# Tuning an antibody Fv against a DUF910 protein

The target, a DUF910 domain-containing protein from Bacillales: MKTLFEVKQLLKQYGAFIYTRDLDADMQLMQMEMEELHRLGLIERGEFQQAMLVLKREQRAAKMGERAND

The starting antibody Fv: VH: QVQLKQSGAELMKPGASVKISCKATGYTEYDKYIEWVKQRPGHGLEWIGEIDPYKGDTNYNEKFKGKATLTADTSSNTAYMQLSSLTSEDSAVYYCARGGIIVSIFLNIYDTGFWGQGTSVTVSS VL: DIQLTQSPASLSASVGETVTITCRASGNIEDNLAWYQQKQGKSPQLLVYNADYLDDGVPSRFSGSGSGTQYSLKINSLQPEDFGNYYCQHLYTLPYTFGGGTKLELK

A model of the two together, with the target as the first chain:
Amino acid sequence: MKTLFEVKQLLKQYGAFIYTRDLDADMQLMQMEMEELHRLGLIERGEFQQAMLVLKREQRAAKMGERAND
Amino acid sequence: QVQLKQSGAELMKPGASVKISCKATGYTEYDKYIEWVKQRPGHGLEWIGEIDPYKGDTNYNEKFKGKATLTADTSSNTAYMQLSSLTSEDSAVYYCARGGIIVSIFLNIYDTGFWGQGTSVTVSS
Amino acid sequence: DIQLTQSPASLSASVGETVTITCRASGNIEDNLAWYQQKQGKSPQLLVYNADYLDDGVPSRFSGSGSGTQYSLKINSLQPEDFGNYYCQHLYTLPYTFGGGTKLELK
């Protein structure tokens, strides 16, 4: 699992979809959803860790983009 | 109930400016953009742009830069769109909408957004 | 900018028929596609989000499908209340453009 699209496809399997049009907020909400799926044992540790790395990367990129646009 | 209420119809002269309001009411848990959409009679929908009502960040469709200006007043939960230098091409119904989607089974949230009722702007020839 | 080509522009059908409306994107939009129904004098109403999720309260005779650049809305067993205008919209990159619309009329 390497892309935001793939993380979204994983969330879609559980009926979740998050799109507030604020990229930082969306990544944070997706991380919360992913944490709950893992806590409930619905996704394995390896898949969870890969998804969280993608989401954190995308969240950092969103924050760096805001600074770059200044 | 109704979550977005737009200001009433406007009859305008060419060259004037008009400001349409979109007041959000009811419960809102999450920061969401207010978007604006134009529909001329017998025509489709055109996306004008969006505003984050709390941060003031805007994104415009290039077609509407210079025509539309989006602002917001957080104290009244109201977004505004100003249309400048009105012509007959600006005669349309204008919608505001709270875009964005949060469907979370585990957080028990279902919010697929809302549309205002529309504001008719008529520019006399 | 990503452009959406919606077809057909108009369609005549009878109650009970099955119809399909298509939406082609000029680039990959990764399932970030919504479908709306608009009845005369009303605001657009969301039918489908993320290509194939039905909004709450939308009848199951509606279905969305597709991926990449090709998407469809299918209406099984048309009912009288289904006639009106249909629009696709992408939500992938700014600007979030709409398709040109499809007018669905009673034959």

Antibody residues are marked HC (heavy chain) or LC (light chain) and numbered sequentially along each chain; unmarked residues belong to the target. All structures and binding effects here were computed, and none was measured.

The site centred on a short target strand, Phe17 to Tyr19, with the surrounding loops and helices. In CDR-H3, HC Ile101 and HC Val103 paired with that strand through backbone hydrogen bonds. Two positive target residues met acidic partners: Arg21 formed salt bridges with HC Glu35 and HC Glu50, and Lys12 with LC Asp31 and LC Asp52.

Each round mutated the current lead, the best design up to that point, and only improvements were carried forward.

## Round 1: HC Ile105→Pro

HC Ile105, in CDR-H3, only grazed Tyr14 and Glu33. With proline there, predicted binding went up against the starting design, and this variant became the current lead.

The proline rested against Gly15 and Ala16. Nearby, HC Ile102 reached Leu29, and HC Leu107 gained packing and a backbone hydrogen bond with Glu33, while HC Ser104 lost its bond to that residue. Proline restricts the backbone and may have settled the loop into a better-fitting shape.

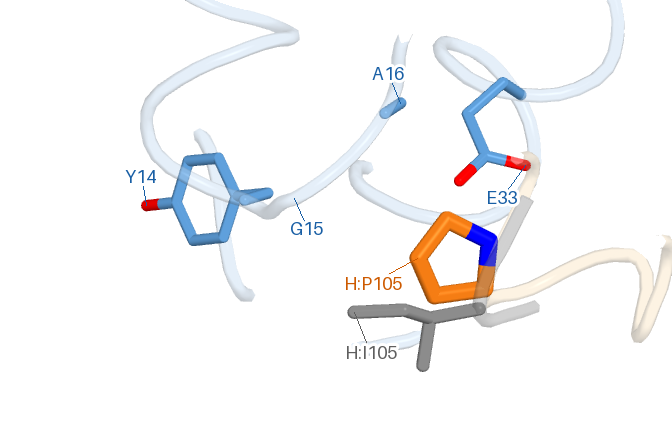
HC Ile105→Pro near Tyr14, Gly15, Ala16 and Glu33, with the old side chain gray, the new one orange and target residues blue. Here and below, any dashes link polar atoms that lie close in one sampled model; the discussion ignores those that don't recur across predictions.

## Round 2: HC Ser104→Asp

The neighbouring HC Ser104 lightly touched Ile18 and Glu33. Compared with the current lead, the aspartate variant showed a large loss of predicted affinity.

It could not be placed reliably on the target, so its contacts were unknown. Repulsion from the equally negative Glu33 was one possible cause.

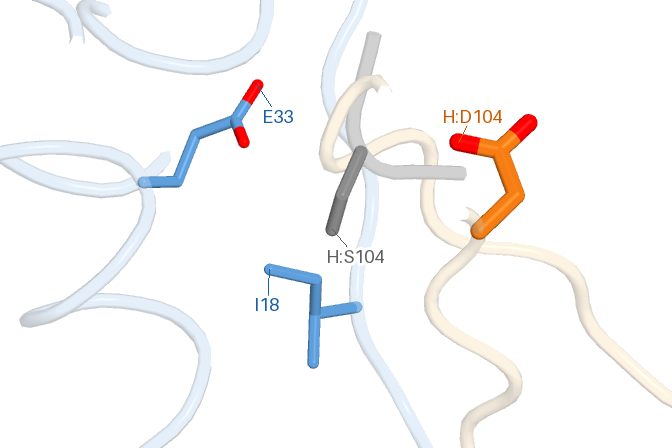
HC Ser104→Asp near Ile18 and Glu33, with the variant superimposed on the earlier pose.

## Round 3: HC Tyr30→Met + HC Tyr33→Asn

In CDR-H1, HC Tyr30 lay against Leu29 and HC Tyr33 against Arg21. Introducing both mutations kept modelled affinity about the same, and the lead stood.

The methionine found no lasting contact, and the asparagine only brushed Arg21. Neither aromatic ring seemed essential, although their separate effects were not resolved.

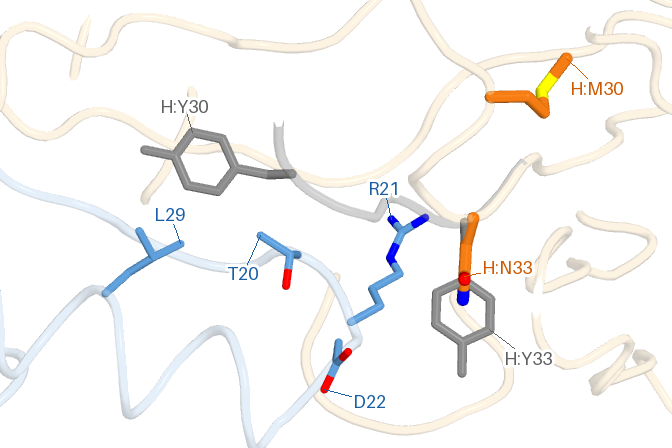
HC Tyr30→Met + HC Tyr33→Asn with Thr20, Arg21, Asp22 and Leu29.

## Round 4: LC Asp52→Glu

LC Asp52, in CDR-L2, formed a salt bridge with Lys12. For glutamate, binding was expected to hold, so the lead was unchanged.

The longer acid made no stable contact. LC Asp31 and LC Asn50 also lost their bonds to Lys12, and LC Glu30 left Phe5. The contacts did not explain why these losses cost so little.

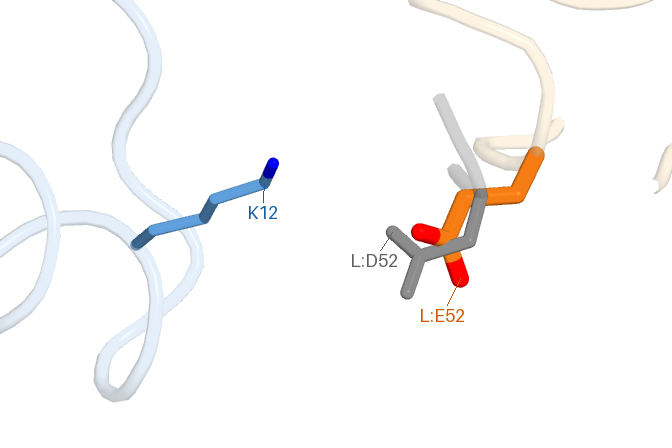
LC Asp52→Glu beside Lys12.

## Round 5: LC Leu91→Ile

LC Leu91, in CDR-L3, packed against Tyr19 and made a backbone hydrogen bond to it. In the predictions, isoleucine neither helped nor hurt binding, and it was not adopted.

It preserved both interactions and added packing against Phe17. This aromatic patch apparently accepted either hydrophobic isomer.

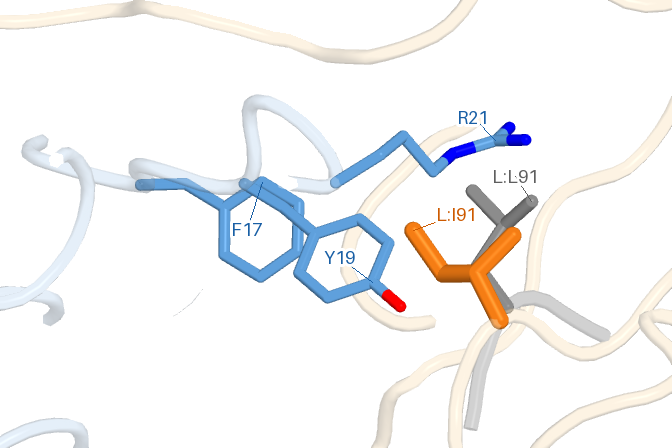
LC Leu91→Ile with Phe17, Tyr19 and Arg21.

## Round 6: LC Tyr53→Phe

LC Tyr53, in CDR-L2, lay against Lys12 and Gly15 and hydrogen-bonded to the Lys12 backbone. With phenylalanine, predicted binding rose above the current lead's, and the mutation was carried forward.

The ring gave up the hydrogen bond but kept its packing and reached Phe17, while HC Phe106 gained contact with Tyr14. A hydroxyl must shed water to enter an interface, and this one's bond may not have repaid that cost.

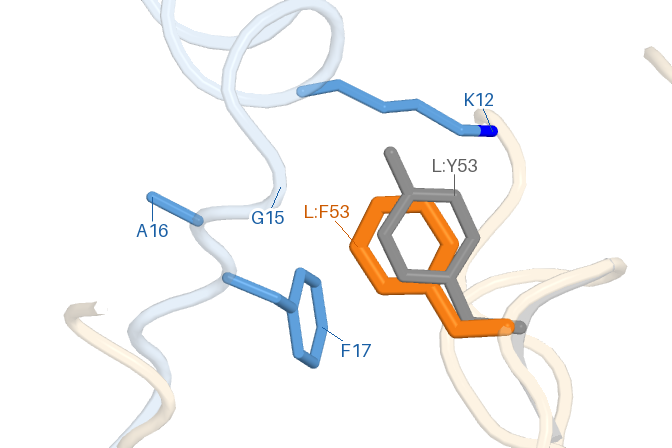
LC Tyr53→Phe with Lys12, Gly15, Ala16 and Phe17.

## Round 7: HC Gly99→Ser + HC Pro105→Val

HC Gly99, at the start of CDR-H3, grazed Arg21, while HC Pro105 sat on Gly15 and Ala16. Relative to the current lead, the double mutant lost predicted affinity and was set aside.

The serine hydrogen-bonded to Arg21, and the valine made a backbone bond to Glu33. However, HC Phe106 lost Tyr14 and Leu42, and HC Leu107 lost its bond to Glu33. Removing proline may have loosened the loop, but this round could not apportion the blame.

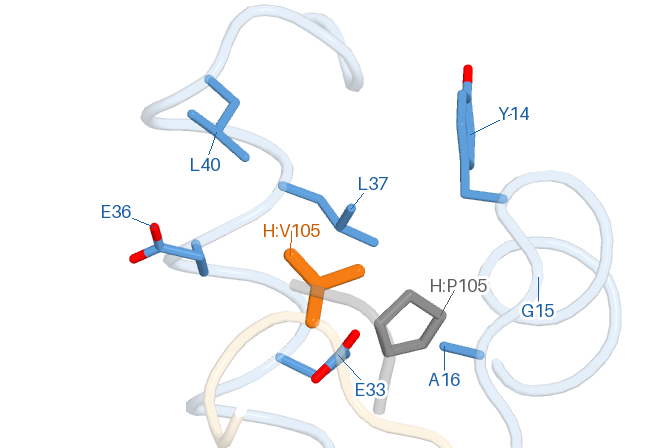
HC Pro105→Val with target residues including Tyr14, Gly15, Ala16 and Glu33.

## Round 8: HC Gly99→Asp + HC Val103→Leu

HC Gly99 lay just within reach of Arg21, and HC Val103 paired with the Phe17 backbone. For these mutations together, binding was expected to fall steeply, and neither was kept.

The aspartate packed against Arg21 and formed a salt bridge, the leucine retained the backbone pairing, and LC Asn50 stopped packing against Lys12. These contacts hardly explained so large a drop. Crowding at the loop's base, or a third acid around Arg21, might have contributed.

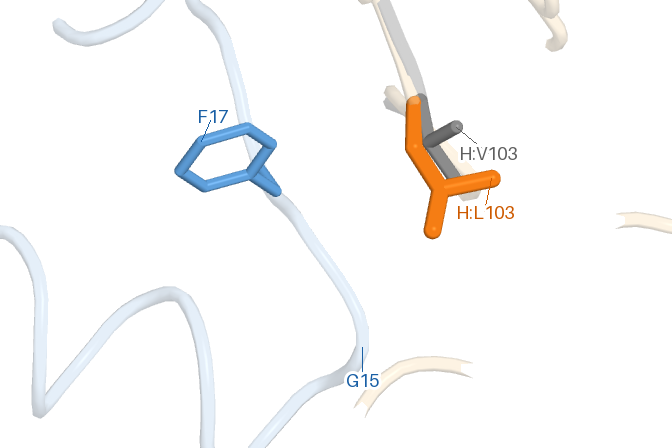
HC Val103→Leu beside Gly15 and Phe17.

## Round 9: HC Tyr54→Glu + LC Tyr96→Trp

HC Tyr54, in CDR-H2, had no consistent target contact. LC Tyr96, in CDR-L3, packed against Tyr19 and Arg21 and hydrogen-bonded to Tyr19. The pair greatly helped computed binding, and this variant became the current lead.

The glutamate also stayed clear of the target, while the tryptophan kept both packing partners without the hydrogen bond. LC Leu91 traded its bond to Tyr19 for contact with Phe17, and HC Lys55 lost a salt bridge to Asp22. The larger ring may have covered Tyr19 and Arg21 better, but neither mutation was tested alone.

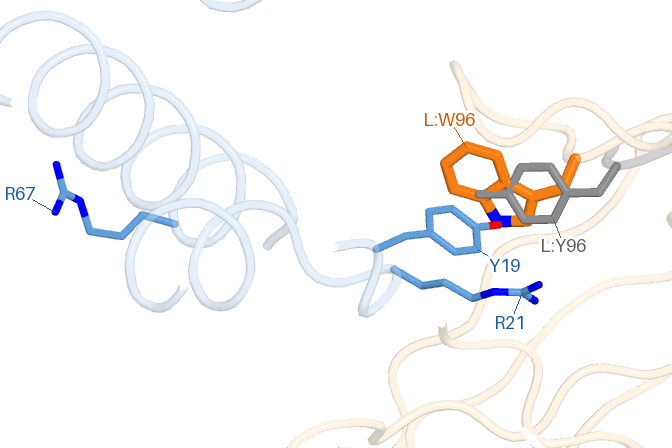
LC Tyr96→Trp with Tyr19, Arg21 and Arg67.

## Round 10: HC Tyr30→Gly

HC Tyr30 still rested on Leu29. With glycine, predicted binding dropped far below that of the current lead.

The Leu29 contact vanished, as did the LC Asp31 bond to Gln9 and the LC Leu91 contact with Phe17. Methionine had also lost Leu29 in round 3, in a tolerated pair, so a likelier cause was that glycine left CDR-H1 too flexible or poorly supported.

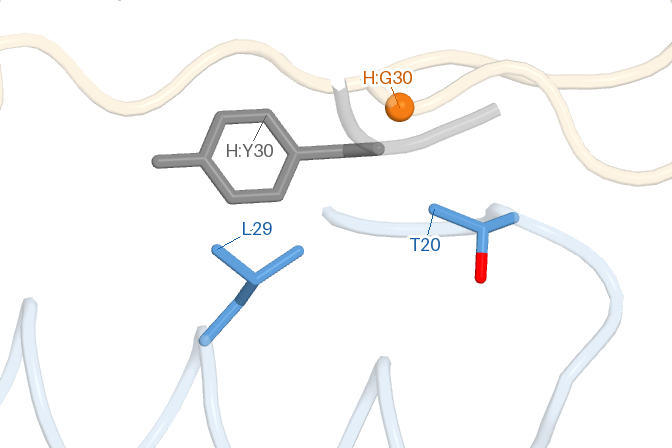
HC Tyr30→Gly near Thr20 and Leu29.

## Round 11: LC Asp31→Asn

LC Asp31, in CDR-L1, made a hydrogen bond to Gln9 and a salt bridge to Lys12. Against the current lead, the asparagine variant showed a large loss of modelled affinity.

The amide only skimmed both partners, and LC Leu91 lost Phe17. Because asparagine is nearly the same size as aspartate, the negative charge was probably what mattered.

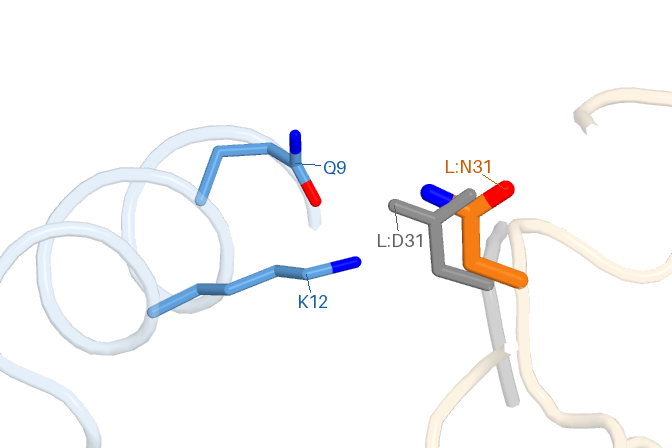
LC Asp31→Asn beside Gln9 and Lys12.

## Round 12: LC Glu30→Ile

The adjacent LC Glu30 lay against Phe5 on a target helix. Introducing isoleucine lowered predicted affinity, and the lead stood.

Although hydrophobic, it did not hold on to Phe5. LC Asp31 lost Gln9 and LC Asn50 lost Lys12, while LC Leu91 regained its bond to Tyr19. The glutamate may have helped align the light chain with this lysine-bearing helix.

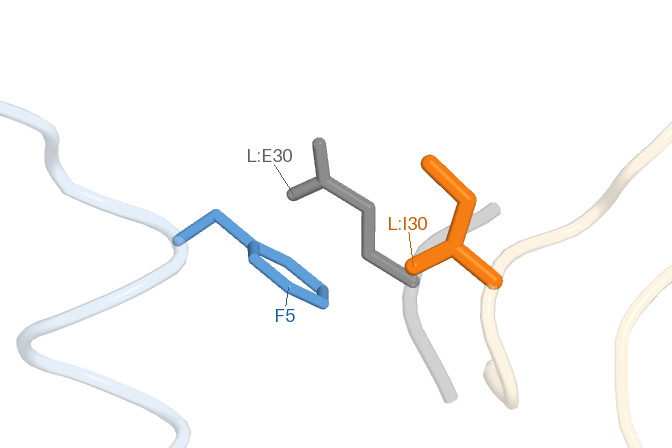
LC Glu30→Ile beside Phe5.

## Round 13: HC Gly99→Ser

In the current lead, HC Gly99 made a backbone hydrogen bond to Arg21. For serine, now tested alone, binding was expected to fall, so glycine stayed.

The serine merely brushed Tyr19 and Arg21. HC Lys32 gained contact with Asp22, but packing was lost between HC Phe106 and Tyr14, LC Asn50 and Lys12, and LC Leu91 and Phe17. Together with rounds 7 and 8, this suggested there was little room for a side chain here.

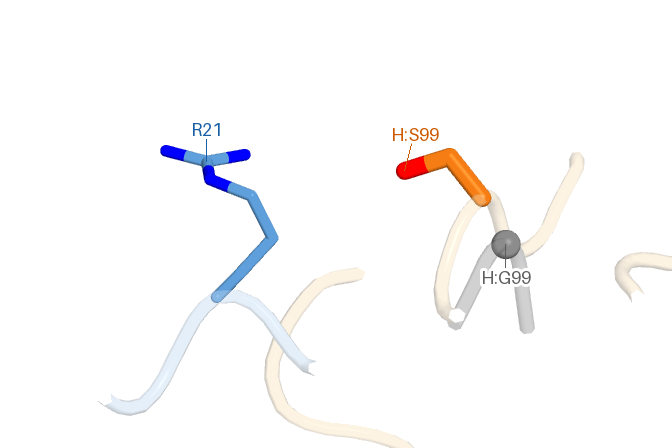
HC Gly99→Ser beside Arg21.

## Round 14: HC Gly100→Asp

HC Gly100, next along CDR-H3, made faint contact with Tyr19 and Arg21. When evaluated, aspartate badly hurt predicted binding and was dropped.

It lay against Thr20 and formed no salt bridge with Arg21. HC Lys32 gained one with Asp22, while LC Leu91 lost Phe17. The loop probably needed glycine's small size or backbone freedom as it approached the target strand.

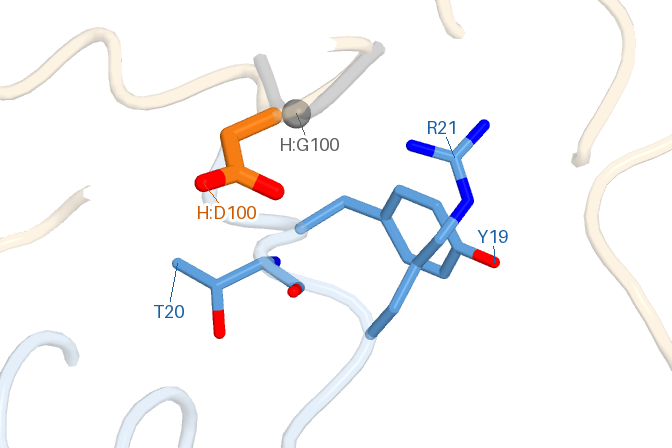
HC Gly100→Asp with Tyr19, Thr20 and Arg21.

## Round 15: HC Phe106→Leu

HC Phe106, in CDR-H3, nestled among Tyr14, Glu33, Glu36, Leu37, Leu40 and Leu42, with a backbone hydrogen bond to Glu33. With leucine, computed binding fell far below the current lead's.

The smaller side chain reached only Glu33, Glu36 and Leu37. HC Pro105 lost Ala16, HC Leu107 lost Glu33, and HC Asp52 came close to the like-charged Asp22, although HC Ser104 regained its bond to Glu33. The aromatic ring seemed to fill a largely hydrophobic pocket and anchor its neighbours.

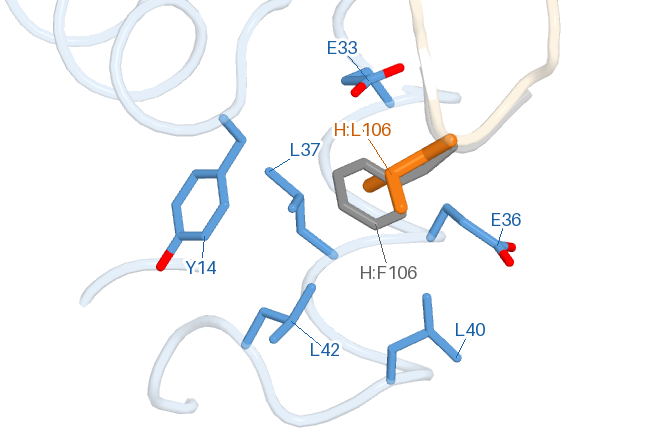
HC Phe106→Leu among Tyr14, Glu33, Glu36, Leu37, Leu40 and Leu42.

## Round 16: LC Glu30→Lys

This mutation reversed the charge of LC Glu30, which touched Phe5. Compared with the current lead, the variant showed a large loss of predicted affinity.

The lysine met Asp70 instead, suggesting an altered pose. LC Asp31 lost Gln9 and Lys12, and LC Asn50 lost its bond to Lys12. With neutral isoleucine unfavourable and lysine more so, this position appeared to prefer a negative charge, plausibly because of Lys8 and Lys12.

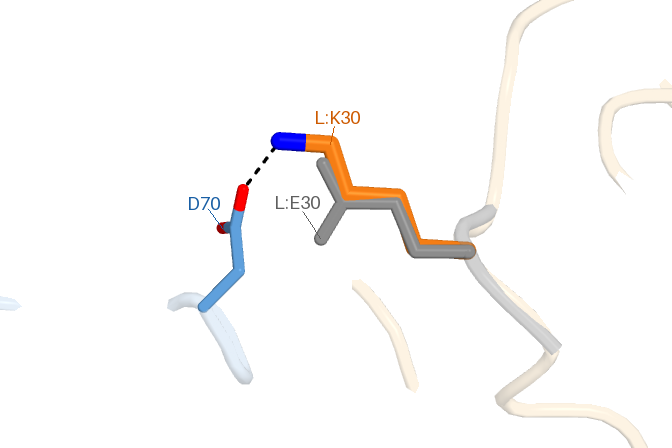
LC Glu30→Lys with Asp70, the earlier binder superimposed on the new pose.

## Round 17: HC Ile102→Leu

HC Ile102, between the strand-pairing residues of CDR-H3, rested on Thr20. Introducing leucine sharply lowered modelled affinity, and it was not kept.

Leucine retained Thr20 and added Ile18 and Leu29. HC Lys55 recovered its salt bridge to Asp22, and LC Leu91 swapped its Phe17 contact for a bond to Tyr19. These contacts did not account for the loss, though isoleucine's branching near the backbone may have better suited an extended strand.

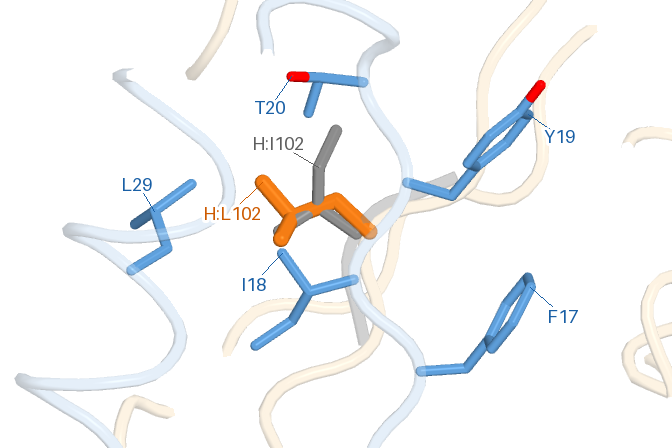
HC Ile102→Leu with Phe17, Ile18, Tyr19, Thr20 and Leu29.

## What this target wants from a binder

The best design came from round 9 and carried HC Tyr54→Glu + HC Ile105→Pro + LC Tyr53→Phe + LC Tyr96→Trp. It was predicted to bind far better than the starting Fv, with a confidently modelled interface.

Its sequence: VH: QVQLKQSGAELMKPGASVKISCKATGYTEYDKYIEWVKQRPGHGLEWIGEIDPEKGDTNYNEKFKGKATLTADTSSNTAYMQLSSLTSEDSAVYYCARGGIIVSPFLNIYDTGFWGQGTSVTVSS VL: DIQLTQSPASLSASVGETVTITCRASGNIEDNLAWYQQKQGKSPQLLVYNADFLDDGVPSRFSGSGSGTQYSLKINSLQPEDFGNYYCQHLYTLPWTFGGGTKLELK

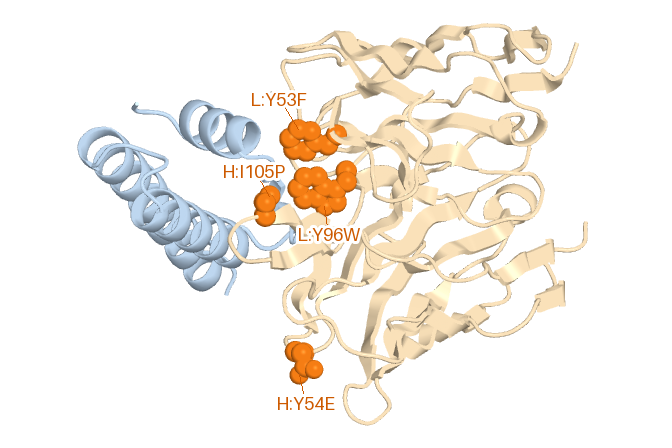
The final complex, with the target pale blue, the binder pale orange and the mutated side chains as orange spheres.

The predictions favoured a CDR-H3 that paired with Phe17 and Tyr19 through the backbones of HC Val103 and HC Ile101. That loop did best with glycine at HC 99 and HC 100, isoleucine at HC 102, a rigid proline at HC 105 and an aromatic ring at HC 106 for the pocket around Leu37.

Around it, they favoured phenylalanine at LC 53 and acids facing the target's positive residues: HC Glu35 and HC Glu50 (never varied) at Arg21, and LC Glu30 and LC Asp31 along the Lys12 helix. Tryptophan at LC 96, over Tyr19 and Arg21, was favoured in combination with HC Glu54.

They argued against aspartate at HC 100 or HC 104, glycine at HC 30, a smaller side chain at HC 106, and removing either of those CDR-L1 charges. Extra contacts alone were a poor guide, since several variants gained hydrogen bonds or salt bridges while losing predicted affinity.